# Fitting a nanobody to a DjlA N-terminal domain protein

The target, a co-chaperone DjlA N-terminal domain-containing protein from Methyloceanibacter: MANRAHFRTIGRAETQEEEPAVSDEISKCDVILRAMVAMAGADGHLDSREVSLIQEIYEDCTGKALAADAVARAAQENTEAEFRDSLVAITPSLDHITKDEILCAAYRVLLADNRVAGEERKELHDMAKALKVSEIHLSALLEELAATLHQ

The starting nanobody (VHH): QWQLVESGGGLVQAGGSLRLSCTASGFTVRRADVGWYRQTAGNEREWVAAIYSIGLPRYADSVKGRFTISRDNAKNTVYLQMNSLKPEDTAVYYCAAGDGSGFITRGNFQYWGQGTPVTVSS

Predicted structure:
């Protein structure tokens, strides 16, 4: 039965017509944006390095430019606590690759501030907890990401 | 219309090597997450490796240290170099891709190739 690699792109559907109804629910790139702005807003500031990095990551994800004032609006609309609650709700729908990408994007924003304070690392840990990602997995992921970024 | 075409599969002795290729059309692999899955008869598809859009490679524990995933943006192709092959690596290998335009309720990969068989003889 595995030969449904063609197209329905599935596994999903056996059964249904669900696809039309859910096609506009939650975009991966929008979740990544919300994670980045939640991380950036944690210390009360959006500096230009964080904004530029958020724009770059979003544009790479979507192929569409993101204006700086749109970053600011997203940050106002997405408090850390609200984002964490949203993550808990959607985590059963996420595969491990999407969870990794959310955490990687958040970590890159944390590093751009050049201030790795305990509160900001705690927020990343809380995000991983909401995603049901273990501390061991998170540590390995971030070490491998750091090695990739230094190349 | 996206397409993924795998190639490079075949028969190889245990301990040997193969390189699988996955060439994309209709999107660029630079913006995409590209993954490899494998499937044996009667079993569910098993994740093997992926290279994320940011360039980060990730591997299943069963292949870590033996397989390497890489991306050649000029050829719009992702490779899976498989070394130190074992009989348990025998499977049909599928390439999959997603570019972030999909919805998380459908998983990360929207498009799949037709698969390339790999047989590792003892």
């Amino acid at each position: 039965m595995a030969n449904r690699a063609h197209f329905r792109t599935i596994g999903r559907a056996e059964t249904q017509e669900e696809e039309p109804a859910v096609s506009d629910e939650i975009s991966k790139c929008d979740v990544i944006l919300r994670a980045m702005v939640a991380m950036a807003g944690a210390d009360g500031h959006l500096d230009s390095r964080e904004v530029s990095l958020i724009q770059e990551i979003y544009e790479d994800c979507t192929g569409k430019a993101l204006a700086a004032d749109a970053v600011a609006r997203a940050a106002q609309e997405n408090t850390e606590a609200e984002f964490r609650d949203s993550l808990v709700a959607i985590t059963p729908s996420l595969d491990h690759i999407t969870k990794d990408e959310i955490l990687c994007a958040a970590y890159r924003v944390l590093l751009a501030d050049n201030r790795v304070a305990g509160e900001e690392r705690k927020e990343l840990h809380d995000m991983a907890k909401a995603l049901k990602v273990s501390e061991i997995h998170l540590s390995a992921l971030l070490e491998e990401l750091a090695a990739t970024l230094h190349q | 219309q996206w397409q993924l075409v795998e190639s490079g599969g075949g028969l190889v002795q245990a301990g040997g090597s193969l390189r699988l290729s996955c060439t994309a059309s209709g999107f660029t692999v630079r913006r995409a997450d590209v993954g490899w899955y494998r499937q044996t008869a009667g079993n569910e598809r098993e994740w093997v490796a992926a290279i994320y859009s940011i360039g980060l490679p990730r591997y299943a524990d069963s292949v870590k240290g033996r397989f390497t995933i890489s991306r050649d943006n000029a050829k719009n192709t992702v490779y899976l170099q498989m070394n130190s092959l074992k009989p348990e690596d025998t499977a049909v290998y599928y390439c999959a891709a997603g570019d972030g335009s999909g919805f998380i309720t459908r998983g990360n990969f929207q498009y799949w190739g037709q698969g390339t068989p790999v047989t590792v003889s003892s």

The site was largely helical, with hydrophobic residues such as target I97 set among acidic ones. Binder R30 paired with target D60, binder R58 with target D100 and E144, and binder D33 with target K28, while CDR3 ran alongside target I26.

Numbering is sequential along each chain and follows no antibody scheme. Residues belong to the binder unless marked as the target's. The structures and binding effects below may be plausible, but they were computed, not measured.

## CDR3 and the tip of CDR2

G100I+R106N made predicted binding much weaker. G100 had sat lightly against target K28, C29 and C61, and R106 against target E19. The variant had no reliable pose, so crowding by isoleucine is only a guess. The starting sequence remained the working design.

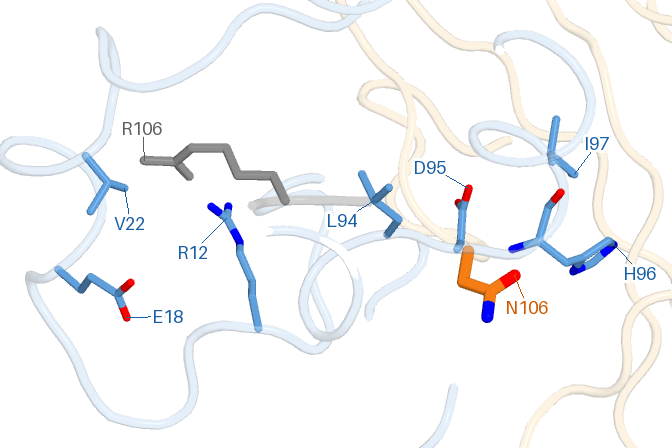
R106N overlaid near target E18, D95 and H96, with the old side chain gray, the new one orange and target residues blue. These views use one predicted model apiece and draw its polar contacts as dashes; the text follows the consensus of the predictions, so the two can differ.

I54V+G100P+F103P was predicted to stabilize the complex and became the working design. The binder shifted, and V54 settled against target I57 and C61, where the larger isoleucine had only grazed the area around target C104. P100 met target C29 and C61 and formed backbone hydrogen bonds with target K28 and C29, while P103 retained only the contact with target E25. A snugger CDR2 and stiffer CDR3 may both have helped.

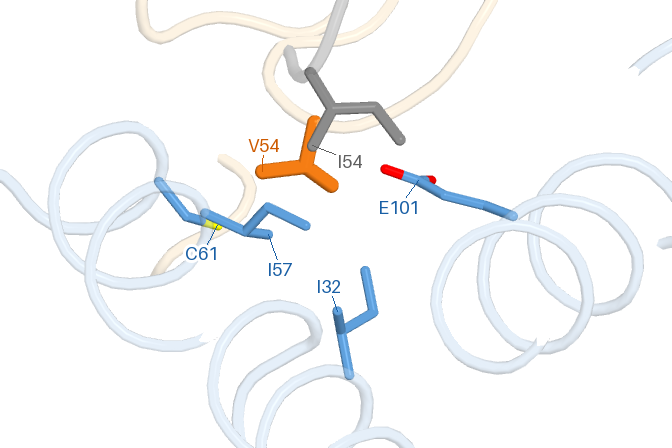
An overlay of I54V among target I32, I57, C61 and E101.

With Y52N+L56K+R58E, predicted binding was far weaker, and no dependable pose emerged. Y52 had covered target I97 and E101, and L56 had rested on target L145 and T148. R58E put an acid where arginine had paired with target D100 and E144, making repulsion a likely contributor.

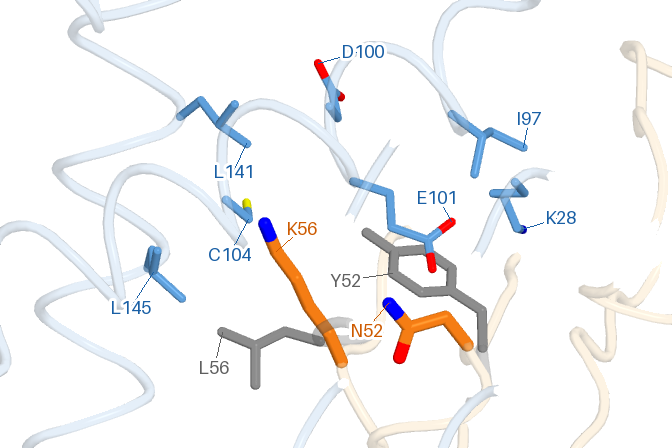
L56K and Y52N overlaid near target I97, E101 and L145.

R30Q+S101I+P103A was predicted to destabilize the complex severely, leaving its geometry uncertain. Glutamine could not replace the salt bridge from CDR1 to target D60, and the other swaps added bulk and removed a proline in CDR3. Any of these could have mattered.

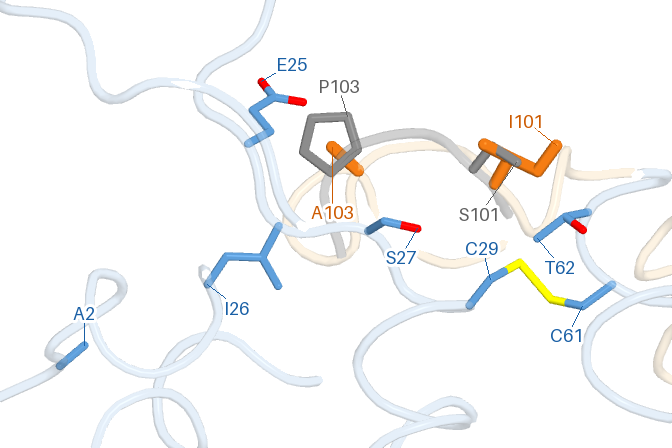
S101I and P103A beside target E25, S27, C29 and T62.

Predicted binding was stronger with S101N+G102T+I104V, and all three swaps were kept. V104 preserved the backbone hydrogen bond to target I26 and still lay against target K28 and L94. N101 made only glancing contact, and T102 lost glycine's backbone bond to target K28. Elsewhere, L56 reached target C104 and P100 touched target K28, but the contacts gave no clear reason for the gain.

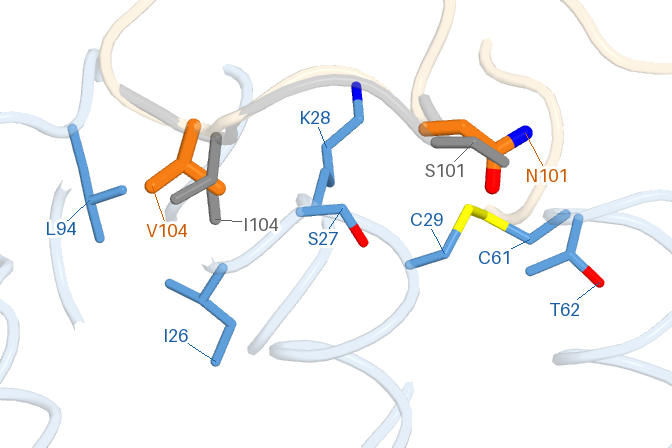
I104V and S101N with target I26, K28, T62 and L94.

## Around target D95 to E101

Y52R alone strengthened predicted binding and joined the working design. Like tyrosine, this CDR2 arginine lay across target I97 and E101, but it added a salt bridge to target E101 and a hydrogen bond to target T98. Its long aliphatic stem and polar tip apparently suited this mixed surface well enough to offset the nearby positive charge of target K28.

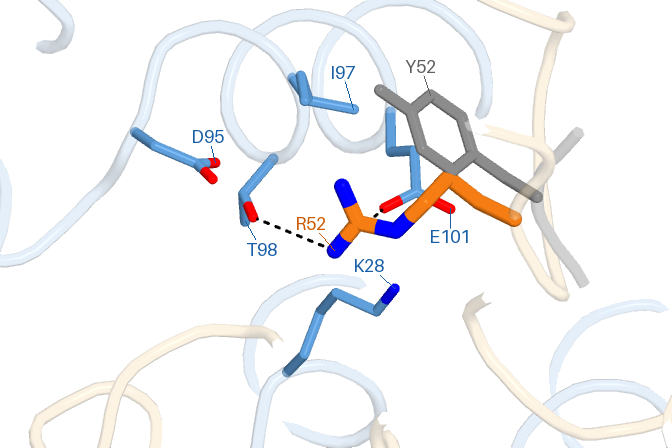
Y52R among target K28, I97, T98 and E101.

G98R+G107T left predicted binding about the same and was not kept. R98 found no lasting partner. T107 leaned on target D95, and R52 gained a salt bridge to that aspartate, but N108 lost its hydrogen bond there, perhaps an even trade.

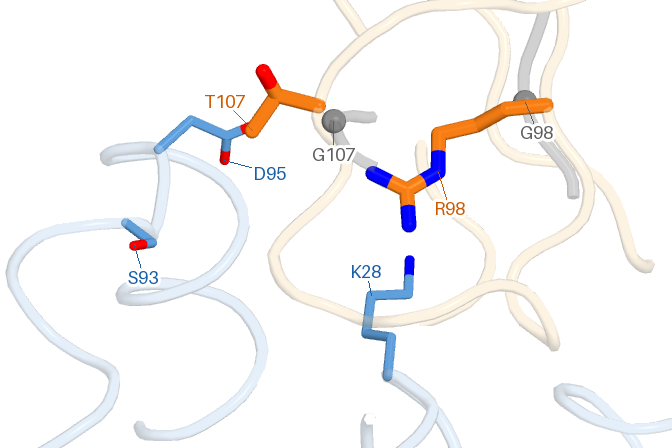
G107T and G98R near target K28, S93 and D95.

R106G was predicted to destabilize the complex. Neither residue held a steady contact with the target at this stage, so the cause was unclear. Glycine may have loosened CDR3, or the lost positive charge may have mattered near an acidic surface.

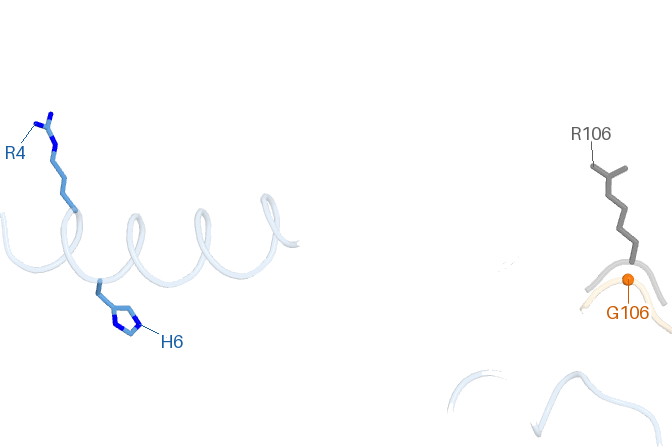
R106G with target R4 and H6.

For R52Y+G107T+Q110D, predicted binding was much weaker. Tyrosine kept the packing on target I97 and E101 but gave up arginine's polar bonds to target T98 and E101. With neither T107 nor D110 engaging the target, the reversion was the likeliest cause, consistent with the earlier single swap.

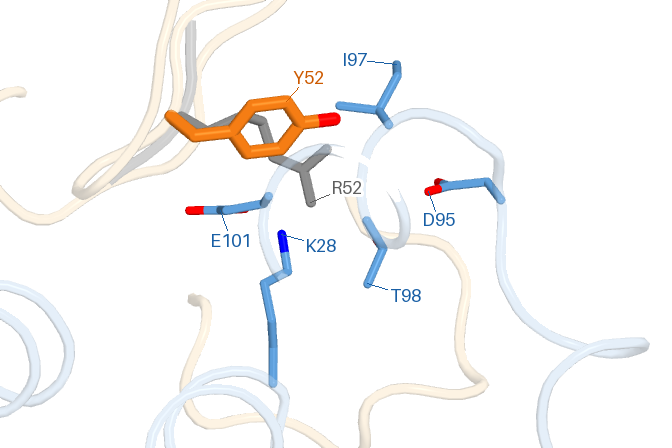
R52Y beside target I97, T98 and E101.

P103H+N108D weakened predicted binding. Histidine touched target E25 just as proline had, whereas D108 lost asparagine's hydrogen bonds to target D95 and T98. An aspartate side chain normally cannot donate such bonds, which may explain the result, although the swaps were not tested separately.

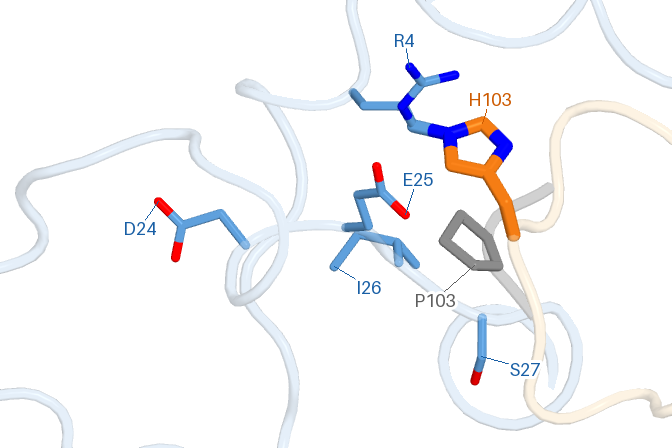
P103H near target D24, E25 and I26.

R52Q+G55D made little difference to predicted binding, so the working design stood. Glutamine lost the salt bridge but still covered target I97 and E101, and it hydrogen-bonded to the backbone of target I97. D55 had no steady partner, while framework K64 gained a salt bridge to target E144. This suggested that a fairly long polar side chain could serve at position 52 without a charge, at least in this pairing.

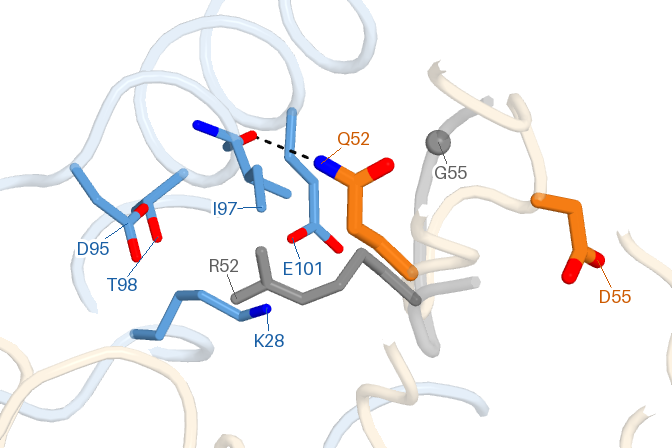
R52Q and G55D with target I97, T98 and E101.

R31S+R52G+V54K made predicted binding far weaker, and the binder could not be placed reliably. The swaps shortened R31, which had lain against target D60 and G63, removed the side chain at 52, and put a charge where valine had met target I57 and C61. Each was a plausible liability.

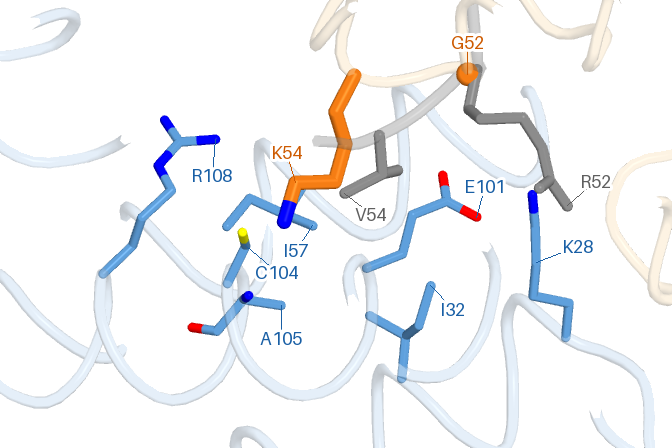
V54K and R52G overlaid near target K28, I32, I57 and E101.

## CDR2 and the base of CDR3

S53V+G107T was predicted to stabilize the complex and was carried forward. V53 rested against target D60, which serine had only brushed, and T107 hydrogen-bonded to target D95. R52 also reached target D95, although P100 lost its backbone bonds to target K28 and C29. Earlier variants containing G107T had brought no gain, which hints at a role for valine without isolating it.

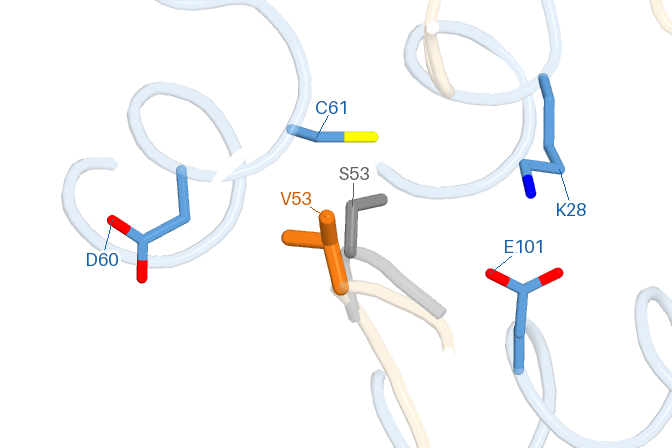
S53V among target K28, D60, C61 and E101.

Predicted binding became much weaker with R52S. Serine still hydrogen-bonded to target E101, but the salt bridges and the contacts with target I97 and T98 were gone. Polarity without reach was apparently insufficient.

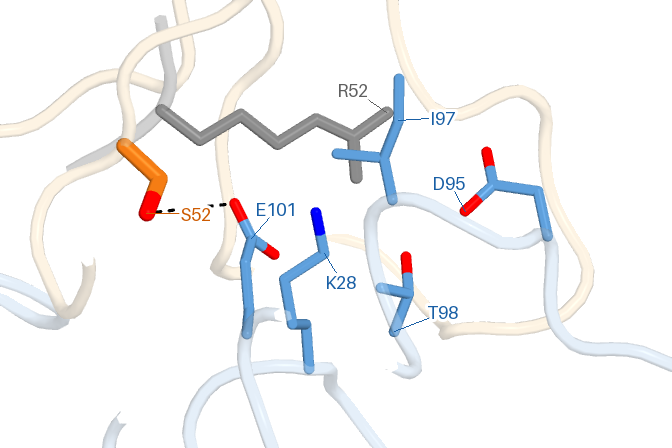
R52S near target D95, I97, T98 and E101.

R52K+R58K+P100E was predicted to destabilize the complex greatly and gave no trustworthy pose. Lysine keeps the charge but lacks the broad hydrogen-bonding head that R52 had offered target D95 and E101, and R58 had offered target D100 and E144. However, P100E also replaced the ring resting on target C61, so the lysines could not be blamed alone.

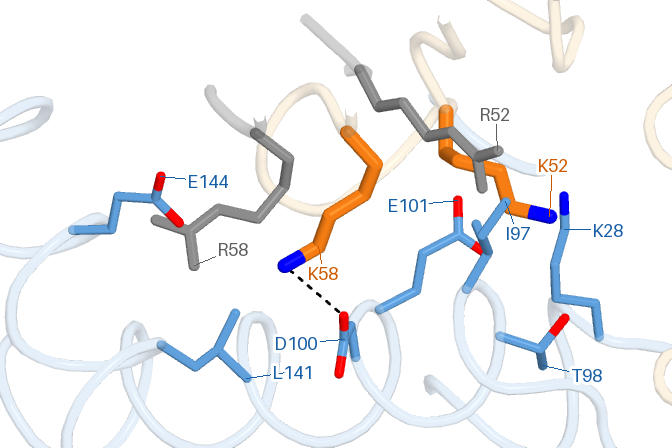
R52K and R58K with target D100, E101 and E144.

N108E+Q110D gave stronger predicted binding and became the working design. By then N108 had no steady target contact, unlike when N108D was tried, so there may have been less to lose. The pose shifted, but neither new acid engaged the target, leaving the gain unexplained.

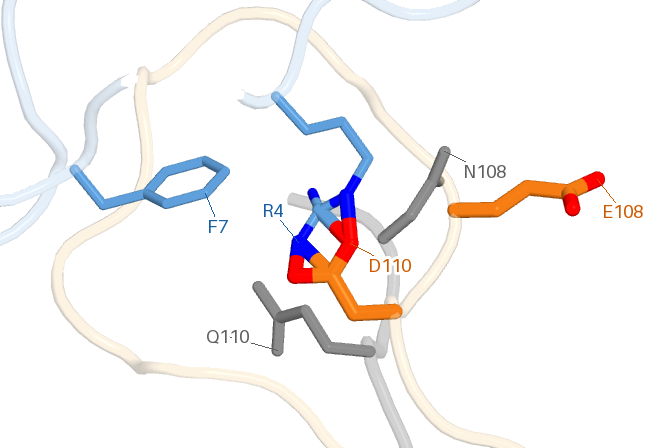
Q110D and N108E near target R4 and F7.

R52F sharply weakened predicted binding. In a shifted pose, phenylalanine still covered target I97 and E101 but could not make arginine's polar bonds to target D95, T98 and E101. As with tyrosine, packing alone seemed too little.

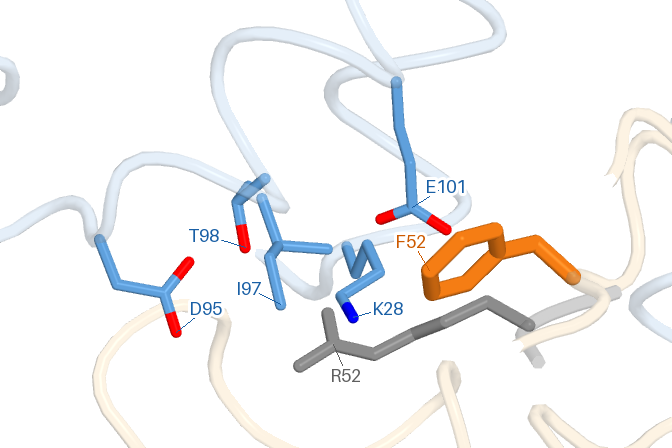
R52F beside target D95, I97, T98 and E101.

With V54E+R58Y, predicted binding was much weaker and no credible pose remained. Glutamate replaced a valine nestled among target I32, I57, C61 and E101, probably a poor place to bury a negative charge. Tyrosine, meanwhile, could not maintain the salt bridges to target D100 and E144.

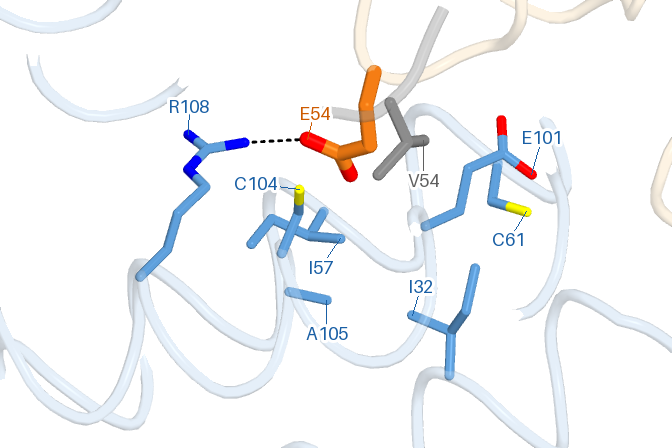
V54E among target I32, I57, C61 and E101.

## The interface as a whole

The best design overall, with far stronger predicted binding than the start: QWQLVESGGGLVQAGGSLRLSCTASGFTVRRADVGWYRQTAGNEREWVAAIRVVGLPRYADSVKGRFTISRDNAKNTVYLQMNSLKPEDTAVYYCAAGDPNTPVTRTEFDYWGQGTPVTVSS

It carried Y52R+S53V+I54V+G100P+S101N+G102T+F103P+I104V+G107T+N108E+Q110D, and its interface was modelled with confidence.

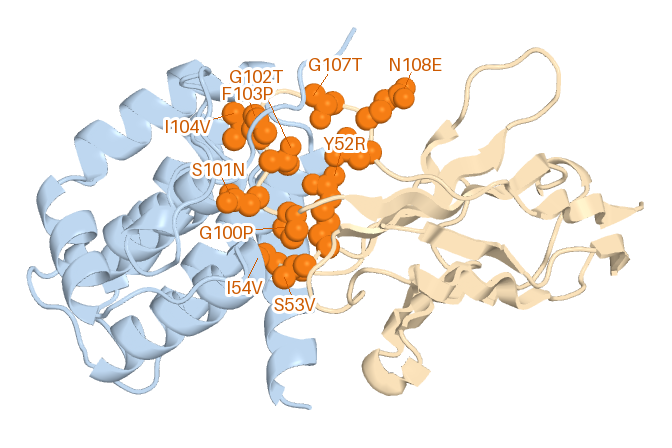
The whole final complex, with the target pale blue, the binder pale orange and side chains changed from the start as orange spheres.

The predictions favored an interface centered on CDR2. The clearest preference was at position 52, for a long side chain that both covers target I97 and makes polar bonds around it. Arginine beat tyrosine, phenylalanine and serine directly, and glutamine held level alongside G55D. Evidence from combined swaps also favored compact hydrophobic residues at 53 and 54, leucine at 56 against target L145, and arginine at 58 facing target D100 and E144.

Around that center, the favored design retained R30 and D33 opposite target D60 and K28, with framework W47 on target H96 and I97. Its CDR3 set proline against target C61 and made backbone hydrogen bonds from T102 and V104 to target K28 and I26. The predictions argued against short or aromatic residues at 52 and glycine at 106 and, less directly, against charges at 54 or giving up the arginines at 30 and 58.